Scientist: A lone tryptophan sits in a loop between helices at this site, with arginines just before it and a run of glutamates nearby. The target is a MazG nucleotide pyrophosphohydrolase domain protein from Bacillales, and the binder is a nanobody, numbered sequentially along its chain.

Target: MEIKDFEEWLIHFYNRRGWTDTTNFQKLGFLFEEVGELAQAIRLYEIRKDLPDSIPNDRHRIQENLYEELGDLLANVIIIANNYNISLDELINKHKHKLLKRFGS

Starting nanobody: QVQLVETGGGLVQPGGSLKLSCAASGSLVSLFGMGWYRQAPGKQRELVATMGIFGGIYSEDSVKGRFTISRDNAKNTVYLQMNSLKPEDTAVYYCNAAYPGSRFKEYWGQGTQVTVSS

Co-folded model of the target and the binder:
Amino acid sequence: MEIKDFEEWLIHFYNRRGWTDTTNFQKLGFLFEEVGELAQAIRLYEIRKDLPDSIPNDRHRIQENLYEELGDLLANVIIIANNYNISLDELINKHKHKLLKRFGS
Amino acid sequence: QVQLVETGGGLVQPGGSLKLSCAASGSLVSLFGMGWYRQAPGKQRELVATMGIFGGIYSEDSVKGRFTISRDNAKNTVYLQMNSLKPEDTAVYYCNAAYPGSRFKEYWGQGTQVTVSS
Repeated sequence: MEIKDFEEWLIHFYNRRGWTDTTNFQKLGFLFEEVGELAQAIRLYEIRKDLPDSIPNDRHRIQENLYEELGDLLANVIIIANNYNISLDELINKHKHKLLKRFGS
Repeated sequence: QVQLVETGGGLVQPGGSLKLSCAASGSLVSLFGMGWYRQAPGKQRELVATMGIFGGIYSEDSVKGRFTISRDNAKNTVYLQMNSLKPEDTAVYYCNAAYPGSRFKEYWGQGTQVTVSS
């Protein structure tokens, strides 16, 4: 799946549910909630990564949770950007250009 | 905690009408987007119509023009007016309340059966 296809799917998924109908500060609040969730997922991952590999299901669940929280955070960024008419391609290309200009390749 | 109770399902002939009601109770339920989903036997649950927290409305193409979602905030109740019913509309209809964000709190009612048959 191309990242552009995911962006379009995600925006449609949210629009069908009225979830883009929120204010900008509400969208910011949702982002902060997700940052908190990601922080918890990272902390659990870091605590458990040095333990013996004797509980495979727990390790799988911890890794899946990290994927989930990273995905949720990405979705929040995409929805906020969309509210300001910023496509993900534009966002990514401008950020790449900024880094190349400041630091070179 | 949000609790949702659907009413208004039943048996109706093709071309008939039904009005579904979903009474919502619980703290801050007015801050949730509300919607109707349906599930026919052997099929996945599908979105039918939604109303966002600020009143934005969406309906699936298959029901657009026939089904109308509305909300009475004073009663914490959302409605689905179903007109020109077809056998293909036969399903269990579920009310949903969802709060957008990473900590999605979503609540589902028990469902109400709608059967469209001659």

How does it sit?

Colleague: All structures and outcomes here are computed, with no measured affinity behind them. The nanobody's framework meets the target's Arg16 and Arg17, and CDR2 lies along the target loop from Asp21 to Thr23. CDR3 covers that tryptophan, Trp19, and reaches the target helix bearing Phe30, Glu34 and Glu37.

Scientist: In the nanobody's CDR3, Phe104 rests against the target's Trp19. What does Phe104→Tyr do?

Colleague: Predicted affinity is about the same, so the starting sequence remains the working design. The mutant's pose is too uncertain to say what the added hydroxyl touches.

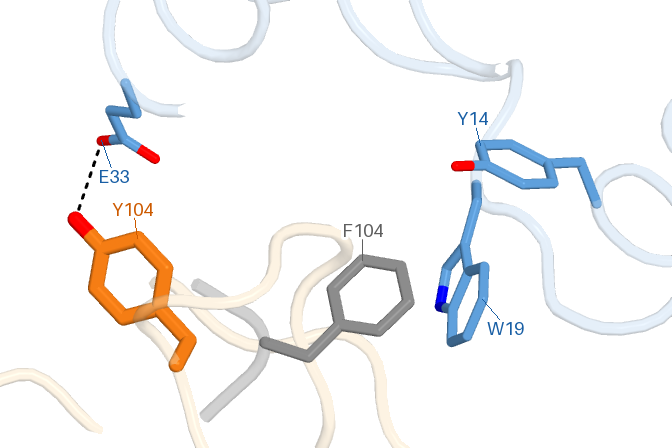
Phe104→Tyr near the target's Tyr14, Trp19 and Glu33, with the old side chain gray, the new one orange and target residues blue. The close-ups each come from a single predicted structure, whose polar contacts are dashed; only those that persist from model to model count as bonds in the text.

Scientist: And Phe104→Val, which takes that ring away?

Colleague: That is predicted to be harmless, with no gain to keep. Valine makes no lasting contact, and the binder's Arg103 loses its salt bridge to the target's Glu37. Apparently neither that bridge nor the ring contributes much here.

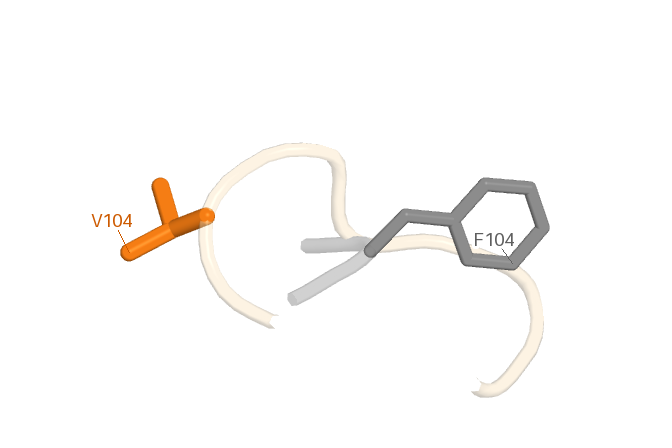
Phe104→Val, with the old binder overlaid on the new pose and no target residue close enough to draw.

Scientist: Tyr58 in CDR2 lies against the target's Arg16. What about Tyr58→Phe?

Colleague: The calculation has no real preference, and tyrosine stays. The pose is unreliable, but the result suggests the hydroxyl is dispensable at this stage.

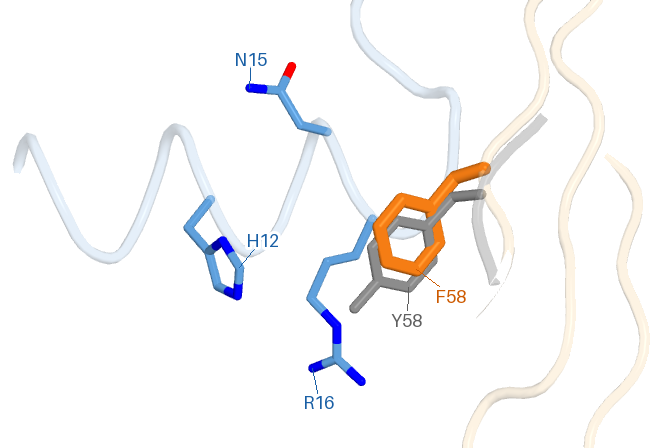
Tyr58→Phe beside the target's His12, Asn15 and Arg16.

Scientist: Take Tyr58→Asp + Tyr99→Met + Pro100→Phe. Besides Tyr58 on the target's Arg16, that changes CDR3, where Tyr99 touches target Phe30 and Pro100 touches both Trp19 and Phe30.

Colleague: Predicted affinity falls. With no trustworthy pose and the replacements made together, none can be singled out.

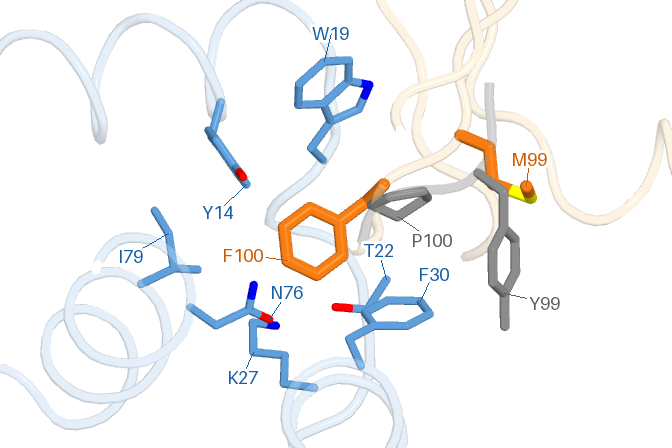
Tyr99→Met and Pro100→Phe among target residues including Tyr14, Trp19 and Phe30.

Scientist: What if Tyr58→Trp puts a larger ring by the target's Arg16?

Colleague: Predicted affinity hardly moves, and the working design stands. The placement is uncertain, though any aromatic ring might offer a similar flat face to the arginine.

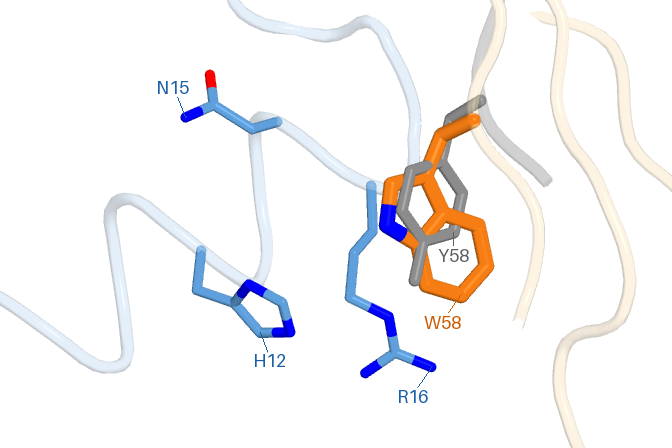
Tyr58→Trp near the target's His12, Asn15 and Arg16.

Scientist: Ser102 in CDR3 touches the target's Glu34. How does Ser102→Gly fare?

Colleague: It is predicted to be harmless but no better, so it is dropped. No dependable pose emerges; serine's small side chain presumably adds little.

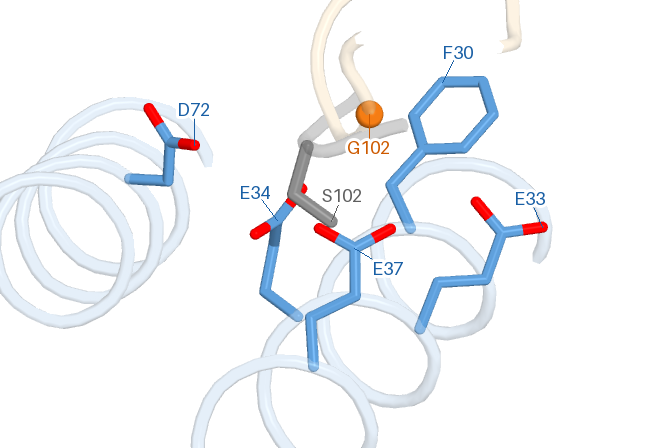
Ser102→Gly with the target's Phe30, Glu33, Glu34, Glu37 and Asp72.

Scientist: The backbone of Gly56 in CDR2 hydrogen-bonds to the target's Asp21. What happens with Gly56→Arg?

Colleague: Predicted affinity rises, and this becomes the working design. Arg56 keeps the backbone bond and lays its side chain against Asp21, while the binder's Gly55 gains a backbone bond to the same aspartate. Arg103 loses its bridge to target Glu37, but a firmer hold on Asp21, with a positive charge beside it, seems to outweigh that.

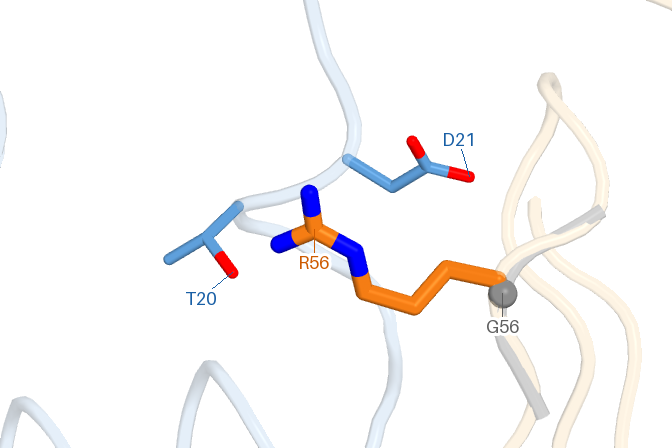
Gly56→Arg beside the target's Thr20 and Asp21.

Scientist: Now Ile53→Phe + Phe54→Leu + Ser102→Arg. In CDR2, Ile53 only grazes the target's Asp21, Thr22 and Gln26, while Phe54 bonds to Asp21 through its backbone and covers Asp21 to Thr23 and Gln26. Ser102 now touches target Glu33 and Glu34.

Colleague: This mutant is favored by the calculation, and all three replacements carry forward. Phe53 and Leu54 both bond backbone to backbone with Asp21. Phe53 leans on Gln26, and Leu54 still covers Asp21 to Thr23. Arg102 reaches the target's Glu37 and forms a salt bridge with its Glu69. Better loop pairing and complementary charge could both help, but the credit can't be divided.

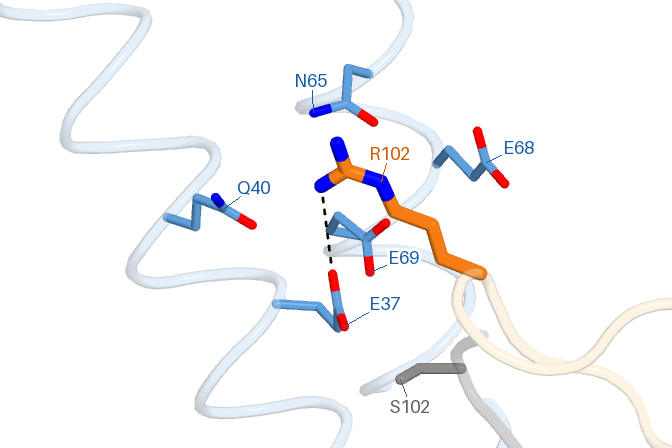
Ser102→Arg near the target's Glu37, Asn65, Glu68 and Glu69, with the old binder overlaid on the new pose.

Scientist: Consider Phe53→Lys + Tyr99→Met + Pro100→Val. Phe53 holds the target's Asp21 and Gln26, Tyr99 now lies on its Trp19 and Phe30, and Pro100 on its Tyr14 and Trp19.

Colleague: Predicted affinity is lower. The pose shifts, Met99 finds no stable partner, and the binder's 53 and 54 lose their pairing with the Asp21 backbone, though Lys53 still bonds to that residue. Val100 touches Trp19 and Phe30, and the binder's Phe104 regains Trp19, evidently without making up for the losses.

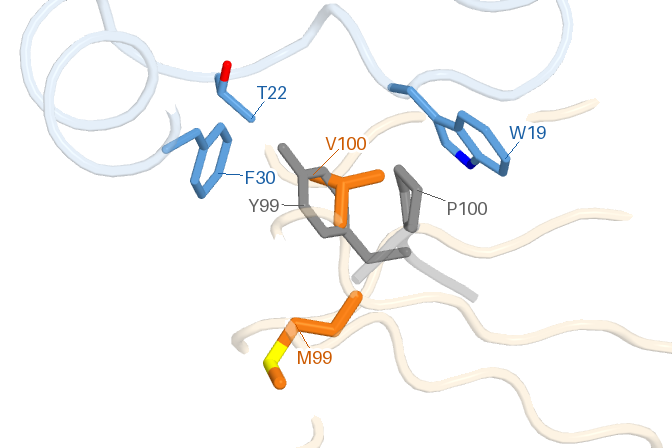
Tyr99→Met and Pro100→Val by the target's Trp19, Thr22 and Phe30, with the old binder overlaid on the new pose.

Scientist: Arg103 in CDR3 only brushes the target's Glu33 and Glu37. What of Arg103→Ile?

Colleague: It is predicted to be harmful. Isoleucine makes no persistent contact. Even a loosely placed positive charge may be useful near such an acidic surface.

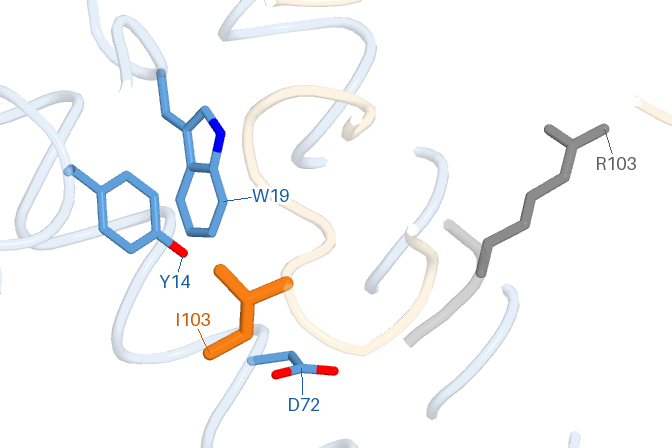
Arg103→Ile with the target's Tyr14, Trp19 and Asp72, the old binder overlaid on the new pose.

Scientist: How about Phe32→Tyr + Leu54→Tyr + Tyr58→Ala? Phe32 in CDR1 sits on the target's Phe30, Leu54 grips its Asp21 to Thr23, and Tyr58 now both lies on and hydrogen-bonds to its Arg16.

Colleague: Predicted affinity falls sharply. The binder shifts, Tyr32 leaves Phe30, and Ala58 scarcely reaches Arg16. Tyr54 bonds to target Gln26, but the binder's 53 and 54 lose their pairing with the Asp21 backbone, and Gly55 lets go too. Several anchors loosen at once, so the cause is unresolved.

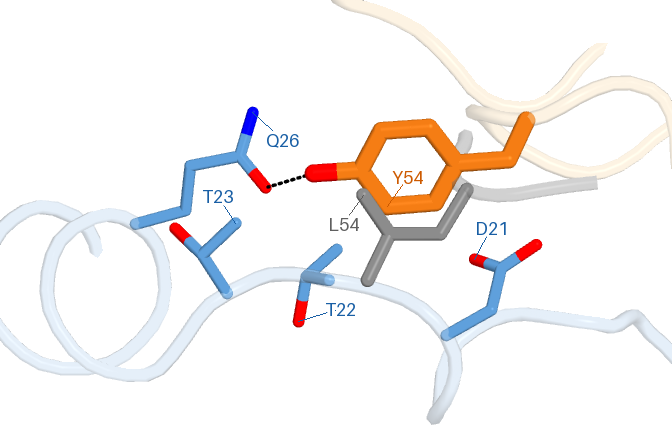
Leu54→Tyr against the target's Asp21, Thr22, Thr23 and Gln26.

Scientist: Thr50 in CDR2 hydrogen-bonds to the backbone of the target's Arg16 and touches Arg17. What does Thr50→Glu give?

Colleague: It is strongly disfavored by the calculation, and no reliable pose results. Glutamate might seem to suit arginines, but it is longer than threonine and normally cannot donate a hydrogen bond, so it may fit this spot badly.

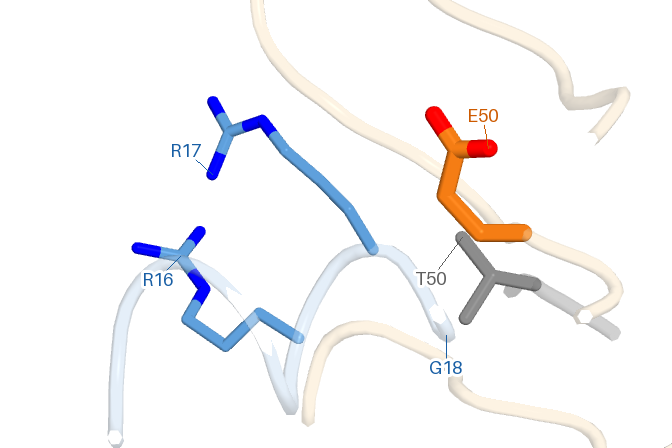
Thr50→Glu near the target's Arg16, Arg17 and Gly18.

Scientist: Next is Phe53→Tyr + Leu54→His + Pro100→Phe. The first two positions pair with the target's Asp21 backbone, and Pro100 sits on its Tyr14 and Trp19.

Colleague: Predicted affinity decreases greatly. Tyr53 and His54 still bond to Asp21, but no longer backbone to backbone. His54 gives up target Thr22 and Thr23 and bonds to Gln26. Phe100 adds contact with target Phe30, so a weakened CDR2 grip is a plausible explanation, though nothing isolates it.

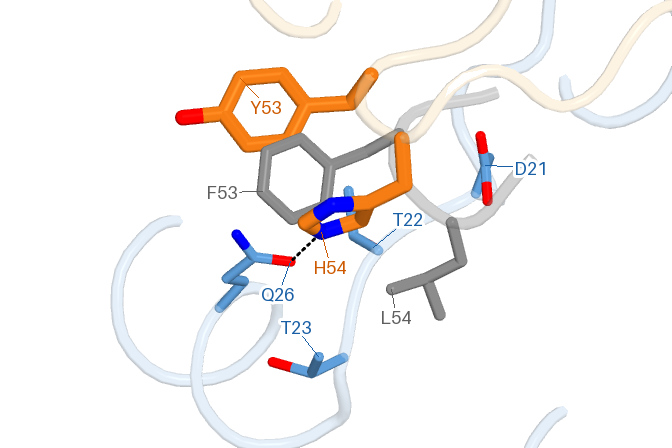
Phe53→Tyr and Leu54→His along the target's Asp21, Thr22, Thr23 and Gln26.

Scientist: Gly101 in CDR3 is just within reach of the target's Glu34 and Asp72. And Gly101→Glu?

Colleague: Predicted affinity decreases. Glu101 gains a hydrogen bond to target Asn76 but presses against Glu34, and repulsion between like charges probably costs more than the bond returns.

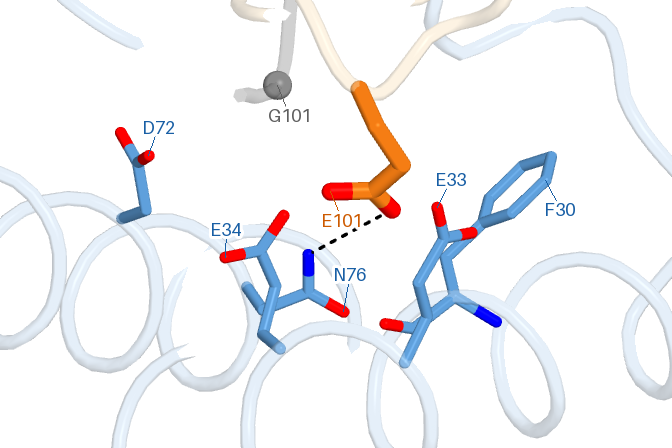
Gly101→Glu among target residues including Glu33, Glu34, Asp72 and Asn76.

Scientist: Gly52 in CDR2 skims the target's Gly18 and Asp21. What does the calculation make of Gly52→Arg?

Colleague: It predicts much lower affinity, without a dependable pose. There may simply be no room for a long side chain where the two loops approach, whatever its charge.

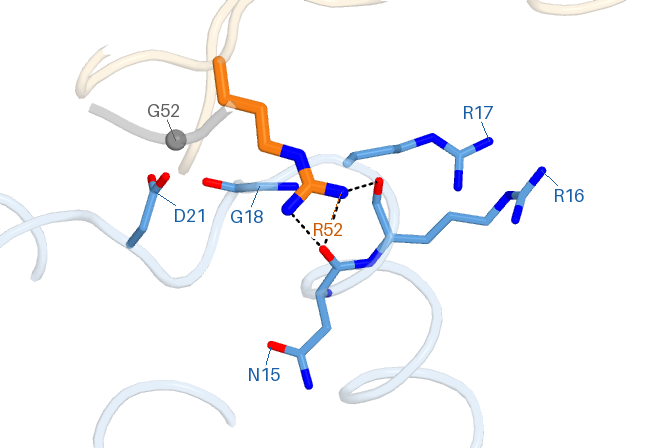
Gly52→Arg near the target's Asn15 to Gly18 and Asp21.

Scientist: Tyr58 still lies on the target's Arg16 and bonds to it. What about Tyr58→Leu?

Colleague: That is disfavored by the calculation. Leucine makes only glancing contact with target Asn15, Arg16 and Gly18, and the binder's Phe53 moves from target Gln26 to Thr22 and Phe30. Since phenylalanine and tryptophan are tolerated in the starting design, a flat ring may matter more than hydrophobicity alone.

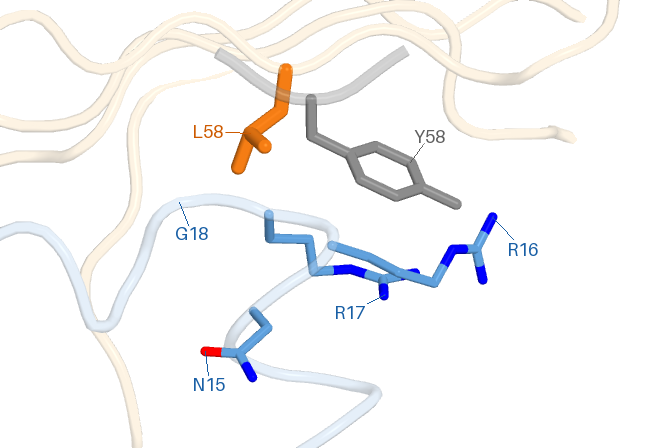
Tyr58→Leu beside the target's Asn15, Arg16, Arg17 and Gly18.

Scientist: Leu54 covers the target's Asp21 to Thr23 and pairs with the Asp21 backbone. How does Leu54→Thr compare?

Colleague: Predicted affinity is lower. Thr54 adds a side-chain bond to Asp21 but loses the backbone pairing and the contact with Thr22 and Thr23. The binder's Arg103 picks up target Asn65 and Glu69, to no net benefit. Leucine's longer nonpolar side chain likely covers the loop better.

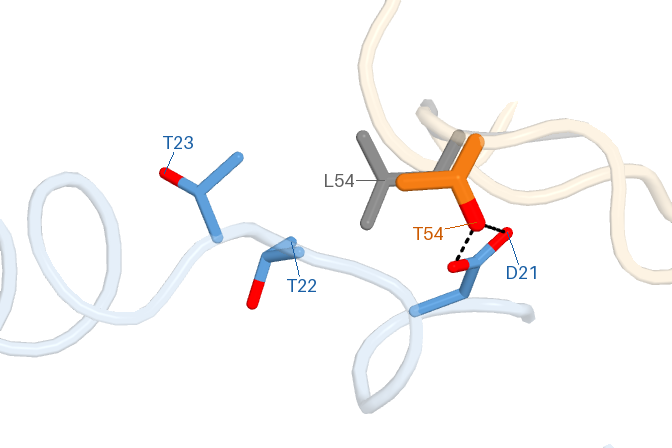
Leu54→Thr against the target's Asp21, Thr22 and Thr23.

Scientist: Gly33 in CDR1 lies at the edge of contact with the target's Arg17 and Trp19. What does Gly33→Gln do?

Colleague: Predicted affinity falls. Gln33 settles against Trp19, while the binder's Arg56 gains a bond to target Asn15 and Arg102 touches target Glu33. These added contacts don't explain the decline.

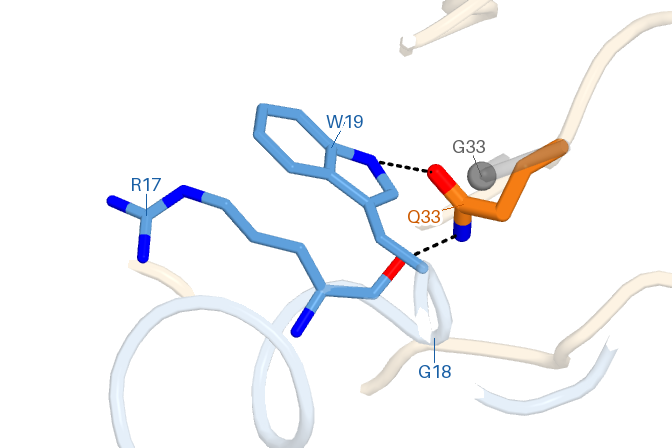
Gly33→Gln by the target's Arg17, Gly18 and Trp19.

Scientist: In the present working design, Phe104 has no lasting contact with the target. What does Phe104→Tyr do here?

Colleague: Predicted affinity increases, and the replacement is kept. Tyr104 lies against the target's Phe30 and Glu33 and hydrogen-bonds to Glu33, which the binder's Arg103 now touches more fully. The same replacement makes no difference in the starting design, so the intervening changes probably position CDR3 where the hydroxyl has a partner.

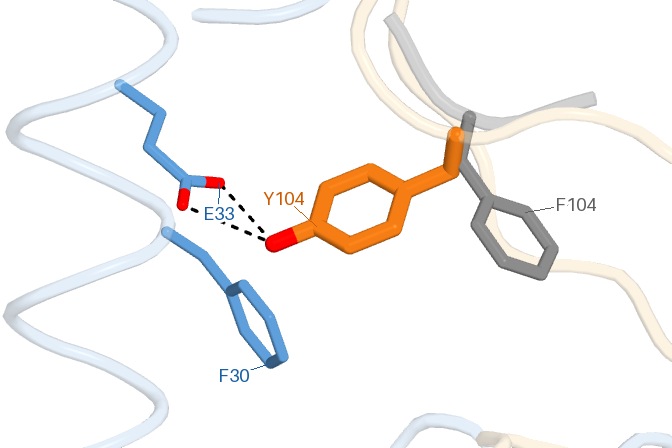
Phe104→Tyr against the target's Phe30 and Glu33.

Scientist: Which design comes out best overall?

Colleague: That one, carrying Ile53→Phe + Phe54→Leu + Gly56→Arg + Ser102→Arg + Phe104→Tyr. Its predicted affinity is far higher than the starting nanobody's, and its interface is modelled with confidence.

Final nanobody: QVQLVETGGGLVQPGGSLKLSCAASGSLVSLFGMGWYRQAPGKQRELVATMGFLGRIYSEDSVKGRFTISRDNAKNTVYLQMNSLKPEDTAVYYCNAAYPGRRYKEYWGQGTQVTVSS

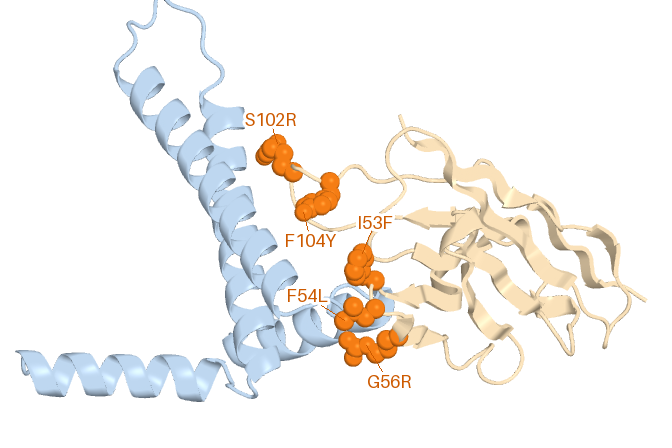
The whole final complex, with the target pale blue, the binder pale orange and side chains that differ from the start as orange spheres.

Scientist: So what does this target want from a binder?

Colleague: The predictions favor a close hold on its Asp21. Binder positions 53 to 56 supply backbone hydrogen bonds, with phenylalanine at 53, leucine at 54 covering the target's threonines, and arginine at 56, which in the final model bridges to Asp21 and bonds to target Thr20. Around the target's Arg16, they favor a small hydrogen-bond donor at binder position 50 and an aromatic ring at 58, alongside a salt bridge from the framework's Glu60.

The target's Tyr14, Trp19 and Phe30 form an aromatic patch, met by the binder's Phe32, Tyr99 and Pro100, although those are only ever replaced in combinations. On the acidic helices, the predictions favor arginines at binder positions 102 and 103, facing target Glu37, Glu68 and Glu69, and tyrosine at 104 bonding to target Glu33.

They disfavor glutamate at binder position 50 or 101, long side chains in place of the binder's Gly33 or Gly52, a nonpolar replacement for Arg103, and CDR2 changes that give up the pairing with the target's Asp21 backbone.